The target is a DUF4258 domain-containing protein from Thermodesulfobacteriota, or possibly one domain of it. Its site combines a helical surface rich in charged side chains with neighbouring loops that offer histidines and hydrophobic residues.

Target sequence: MGFTEVKARILNCLRSGEYDHEARGKIEVKNLLACGQVTEEDVIRLVSRTNGGQYVVSPHHADQTVMVHVFRPIHHGVTWYIKFYFIEPGAVFISVHL

The binder is a nanobody, numbered sequentially along its chain rather than by an antibody scheme.

Starting sequence: QVQLQESGGGLVQAGGSLRLSCAASGTTLRIDPMGWYRQAPGKEREFVATILRSGFGVYADSVKGRFTISRDNAKNTVYLQMNSLKPEDTAVYYCAVDLWDDDRPDKPNYYWGQGTQVTVSS

The two are predicted to dock like this:
Amino acid sequence: MGFTEVKARILNCLRSGEYDHEARGKIEVKNLLACGQVTEEDVIRLVSRTNGGQYVVSPHHADQTVMVHVFRPIHHGVTWYIKFYFIEPGAVFISVHL
Amino acid sequence: QVQLQESGGGLVQAGGSLRLSCAASGTTLRIDPMGWYRQAPGKEREFVATILRSGFGVYADSVKGRFTISRDNAKNTVYLQMNSLKPEDTAVYYCAVDLWDDDRPDKPNYYWGQGTQVTVSS
Repeated sequence: MGFTEVKARILNCLRSGEYDHEARGKIEVKNLLACGQVTEEDVIRLVSRTNGGQYVVSPHHADQTVMVHVFRPIHHGVTWYIKFYFIEPGAVFISVHL
Repeated sequence: QVQLQESGGGLVQAGGSLRLSCAASGTTLRIDPMGWYRQAPGKEREFVATILRSGFGVYADSVKGRFTISRDNAKNTVYLQMNSLKPEDTAVYYCAVDLWDDDRPDKPNYYWGQGTQVTVSS
């Protein structure tokens, strides 16, 4: 699955509300969407501004069969980090932060 | 046509405070993020702060804890409260807005104000 398909799929998940967040473990301020500091619309705009040069994918450290997608959009000169993986029918966000 | 008008700059002693305002006129600014940049003489323009539609503020490391960005949607105005000012904060401060285009969502479309001078003396 390439960047264009990943981007389209996560935007669809965001617009349809078909997403969740990783369960709490060690608590850090790493998921501003989950804690309500940013809105779904904010994240849609950040994802929409992400291009292929700002995308990497890697295996999940806890389960290498799961691919973690990382978007690093730049907005007003500040890099955001948006990390997620897919679980049918939606997505799970790991990180939404600076 | 978007017009941005900065105000509130001036001369202040180190340790002092200023509040900058950016009043926006135009039909779309309530939707788009607004932010502040600054430029000292002989230096590149640098990011200071931005406020997302949610009201979430994002800050450059050099101003975290000292500056606070906020918004009054009824007045289409964004504020930058600058506390504990240092001589290195001396710059022209610019308000900027990203005019979002749904047809080209991956292209930034920044519109800039005229700037307001902030001078911090020792």

Every structure and every verdict on binding here comes from computation, not measurement. Each variant is built on the best design so far, called the reference, and is compared with it.

We begin in CDR3 with P105V. The proline's backbone forms a hydrogen bond with target R49. This variant's predicted binding is weaker than that of the reference. The model cannot place the variant reliably on the target. Valine has the same backbone carbonyl, so what is missed may be the proline ring's restraint on the loop.

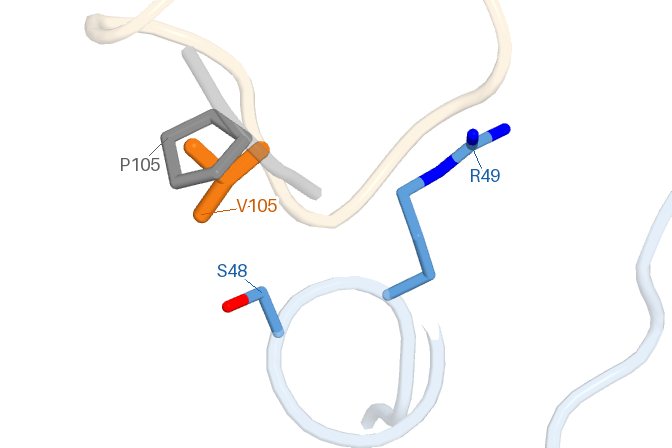
Binder change P105V near target S48 and R49, with the old side chain gray, the new one orange and target residues blue. Dashes in these pictures mark polar contacts in a single prediction; the text follows the consensus of the predictions, so the two can differ.

W100F changes a CDR3 tryptophan that rests against target R45 and S48. After this change, the binder is predicted to lose affinity relative to the reference. Its position on the target becomes uncertain. Phenylalanine is still aromatic, but its smaller ring probably covers less of the helix.

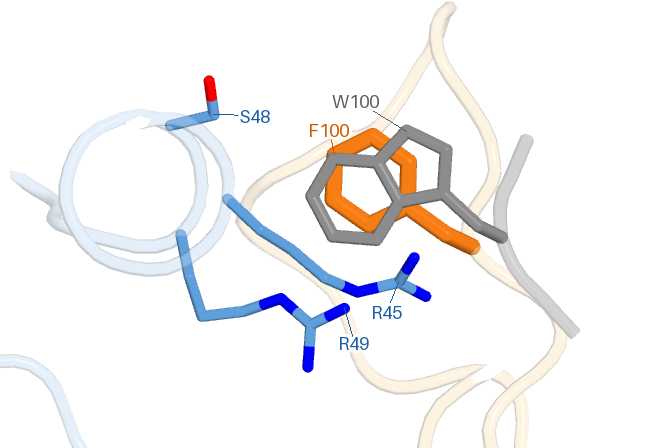
Binder change W100F beside target R45, S48 and R49.

D98M replaces a CDR3 aspartate that forms a salt bridge with target R49. With methionine in place, modelled binding is weaker than for the reference. No dependable bound arrangement emerges. A neutral side chain cannot balance the arginine's charge, which plausibly accounts for the loss.

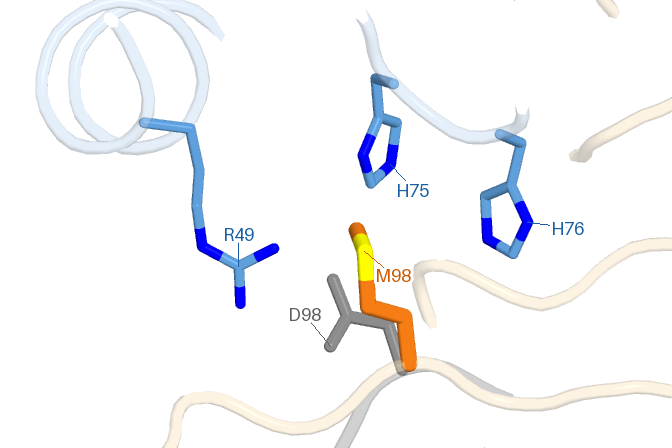
Binder change D98M, laid onto the earlier design's pose, with target R49, H75 and H76.

I31V shortens a CDR1 residue that has no persistent contact with the target. Here the computed binding is stronger than that of the reference. Valine makes no lasting contact either, and binder R53 loses its salt bridge to target E41. The contacts do not explain the gain. I31V is carried forward in the new reference.

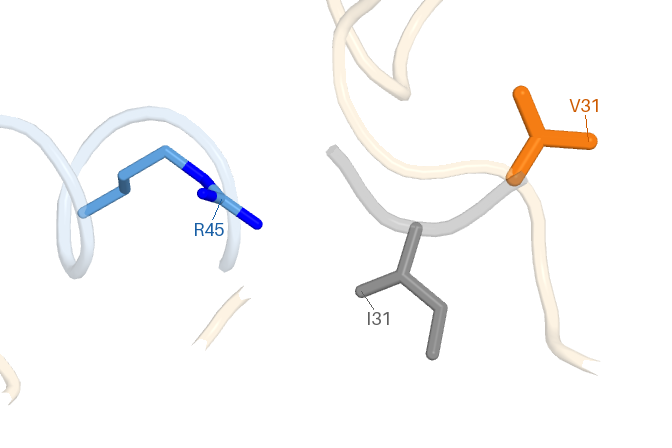
Binder change I31V near target R45.

The next variant combines T50H and K107E. Binder T50, in CDR2, lies against target H76, while K107, in CDR3, only grazes target R49. After these changes, the binder is expected to lose much of its affinity relative to the reference. The modelled complex is too uncertain to interpret. One change adds bulk and the other reverses a charge, and their effects cannot be separated here.

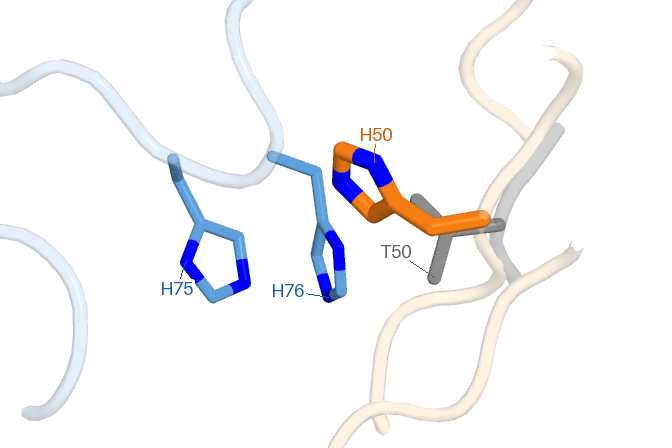
Binder change T50H beside target H75 and H76.

D32P and Y110D also come together. Binder D32, in CDR1, forms a salt bridge with target R45, and Y110, in CDR3, both leans on target H76 and hydrogen-bonds to it. With this pair in place, predicted binding is far weaker than for the reference. The binder finds no convincing placement. Losing the acid, constraining CDR1 with proline or putting a charge near the histidine could each contribute.

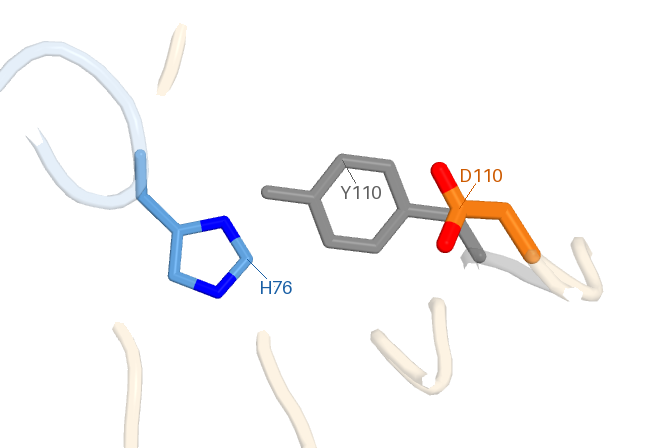
Binder change Y110D, laid onto the earlier design's pose, with target H76.

P105I returns to the proline whose backbone bonds to target R49. This variant's modelled binding is far weaker than that of the reference. Again there is no trustworthy complex to inspect. Valine and isoleucine both branch close to the backbone and lack proline's ring, so both results suggest that this position helps shape CDR3.

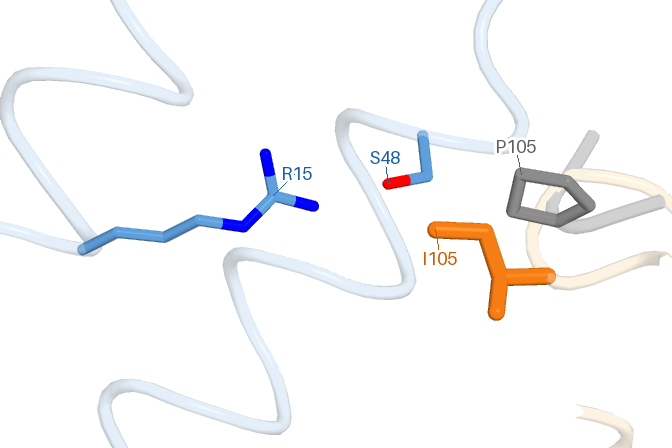
Binder change P105I with target R15 and S48.

W100Y is paired with D106E, both in CDR3. The tryptophan lies on target R45 and S48, and the aspartate brushes target S48 and R49. After these changes, the binder shows a large predicted loss in affinity relative to the reference. How it would sit on the target is unresolved. The result fits a preference for the larger ring at binder position 100, although the longer acid may share responsibility.

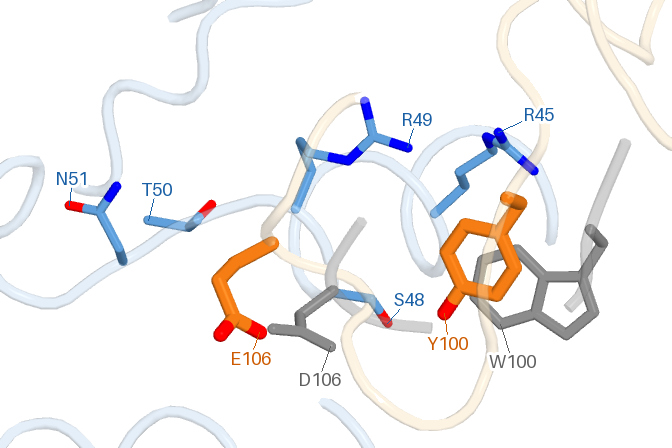
Binder changes W100Y and D106E with target R45, S48, R49, T50 and N51.

P33Y and D98Y introduce tyrosines into CDR1 and CDR3. In the current reference, binder P33 touches target R45, while D98 forms salt bridges with target R45 and R49 and a backbone hydrogen bond with R45. With both tyrosines in place, computed binding is far weaker than for the reference. The model settles on no reliable docking. Crowding and the loss of a negative charge are plausible causes, but neither change can be singled out.

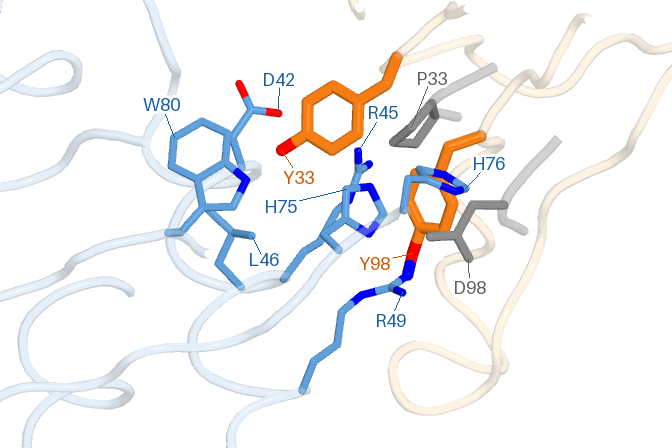
Binder changes D98Y and P33Y with target D42, R45, L46, R49, H75, H76 and W80.

G57P changes a CDR2 glycine that makes no regular contact with the target. The predicted binding of this variant is stronger than that of the reference. The proline also stays clear of the target, but binder R53 regains its salt bridge with target E41. Proline may steady the backbone between binder F56 and V58, which both touch the target. The reference now carries I31V and G57P.

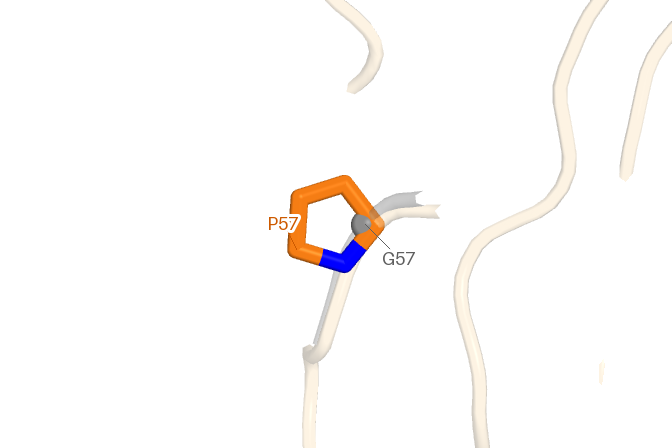
Binder change G57P, with no target residue close enough to be drawn.

T50H now appears alone, replacing the threonine that lies against target H76. After this change, the binder is expected to lose affinity relative to the reference. The histidine keeps that contact and adds a hydrogen bond to H76. An extra bond evidently does not guarantee a gain. Perhaps the ring fits awkwardly in a space where binder Y110 also meets H76.

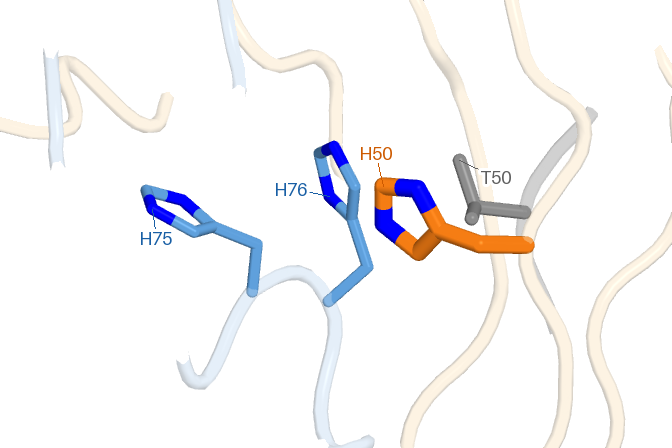
Binder change T50H with target H75 and H76.

D98E lengthens the acid that pairs with target R45 and R49. With glutamate in place, modelled binding is far weaker than for the reference. It keeps the salt bridge to R49 and hydrogen-bonds to target H75, but lets go of R45. Binder P33 also leaves R45, binder R53 approaches its like charge, and binder R53 and S54 lose backbone hydrogen bonds to target D42. Binder P105 gains contact with target S48. Charge alone seems insufficient, since one extra methylene appears to shift the wider interface.

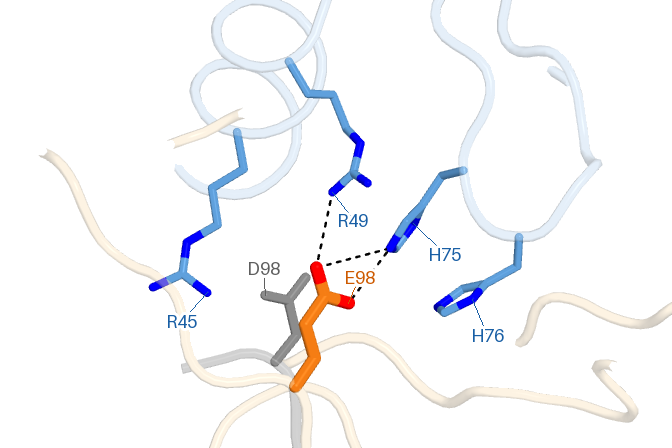
Binder change D98E with target R45, R49, H75 and H76.

K107E and Y110V change the lysine that skims target R49 and the tyrosine that contacts and hydrogen-bonds to target H76. This variant's computed binding is weaker than that of the reference. Binder E107 and P105 make backbone hydrogen bonds to R49, and binder V58 reaches target L98, but V110 has no sustained contact. Binder R53 and S54 lose their backbone bonds to target D42, and S54 leaves target V38. These losses may outweigh the gains, though the cost cannot be assigned to either change.

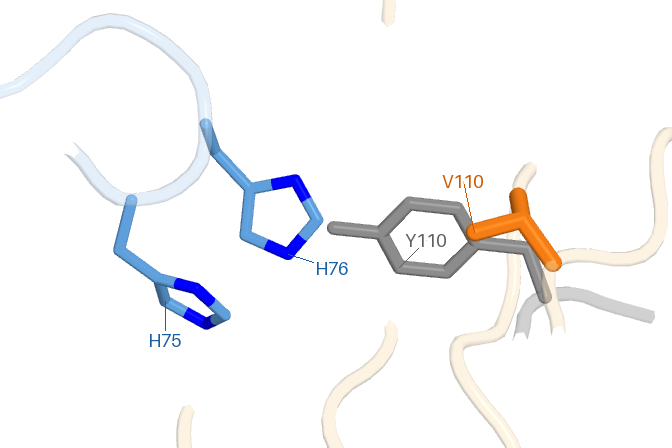
Binder change Y110V near target H75 and H76.

F56E replaces a CDR2 phenylalanine nestled among target L32, Q37, V38, W80 and L98. After this change, the binder is predicted to suffer a large loss in affinity relative to the reference. No credible bound position remains. This patch is mostly hydrophobic, so glutamate probably both forfeits the ring's packing and brings a charge that is costly to remove from water.

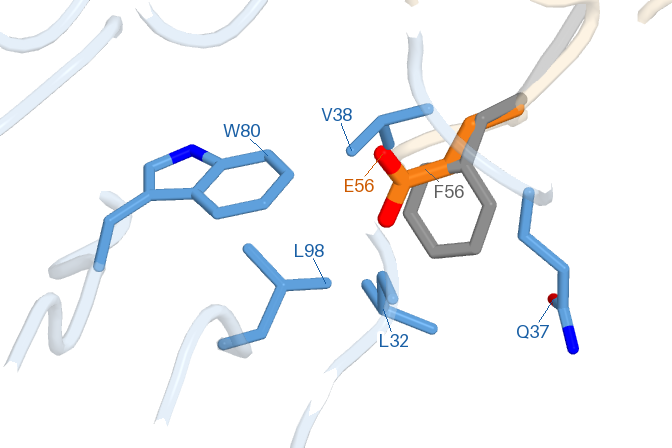
Binder change F56E, laid onto the earlier design's pose, with target L32, Q37, V38, W80 and L98.

L99Y changes a CDR3 leucine in marginal contact with target R45 and R49. With tyrosine in place, expected binding is weaker than for the reference. The new ring reaches those arginines just as faintly, so the contacts leave the loss unexplained.

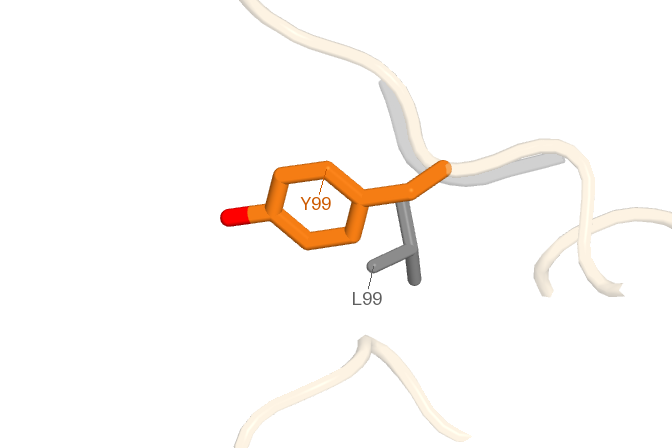
Binder change L99Y, with no target residue close enough to be drawn.

R53L replaces a CDR2 arginine that lies against target E41, forms a salt bridge with it and makes a backbone hydrogen bond to target D42. The modelled binding of this variant is weaker than that of the reference. Leucine keeps the backbone bond and touches target E41 and R45, but cannot form the salt bridge. Binder P33 and D98 lose their hold on R45, despite new contacts from binder T50, V58 and W100. Since I31V improved while losing that same bridge to E41, the disturbance around R45 may matter more.

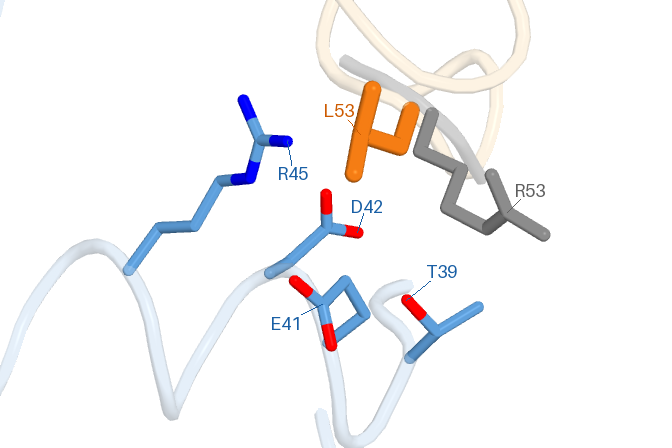
Binder change R53L with target T39, E41, D42 and R45.

T50H and Y110V together change residues that both rest on target H76, the tyrosine also through a hydrogen bond. After these changes, the binder shows a large predicted gain in affinity over the reference. Binder H50 lies against H76 and hydrogen-bonds to its backbone, while V110 makes only glancing contact. Binder P33 moves from target R45 to H76, and binder D32 settles against R45, though near the like charge of target D42. Binder F47 loses contact with H76, and binder R53 no longer rests on target E41. T50H alone was unfavorable on this same reference, so the smaller valine may give the histidine room to fit. Both changes are kept.

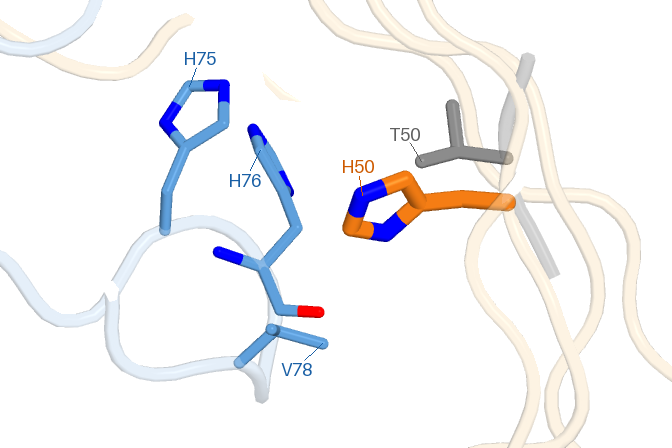
Binder change T50H with target H75, H76 and V78.

This last variant, carrying I31V, T50H, G57P and Y110V, is the best overall. Its modelled interface is confident, and its predicted binding is far stronger than that of the starting design.

Final sequence: QVQLQESGGGLVQAGGSLRLSCAASGTTLRVDPMGWYRQAPGKEREFVAHILRSGFPVYADSVKGRFTISRDNAKNTVYLQMNSLKPEDTAVYYCAVDLWDDDRPDKPNVYWGQGTQVTVSS

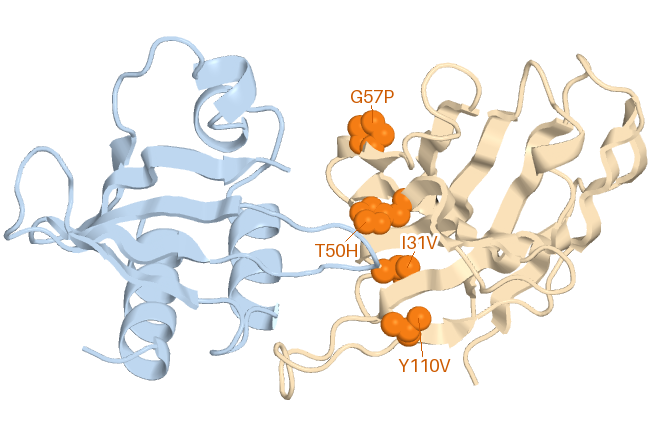
The final complex, with the target pale blue, the binder pale orange and side chains that differ from the start as orange spheres.

The predictions favor a binder that serves three parts of this target. The hydrophobic patch around target L32, V38, V78, W80 and L98 takes nonpolar side chains, with binder F56 supported by F47, L52 and V58. A charge at binder position 56 is best avoided.

On the helix, target R45 and R49 suit short acids and a broad aromatic ring, supplied by binder D32, D98 and W100. The predictions discourage a longer or neutral residue at binder position 98 and a smaller ring at 100. Target D42 hydrogen-bonds to binder S54, and target E41 pairs with an arginine, binder R30 in the final model, although R53 is also preferred to leucine.

At target H76, binder Y37 and H50 bond to the backbone, but the histidine is favored only in the variant that also has valine at binder position 110, so these positions are best designed together. Around these contacts, the predictions favor valine at binder position 31, leucine over tyrosine at 99, and prolines at 57 and 105, where they probably hold the loops in shape.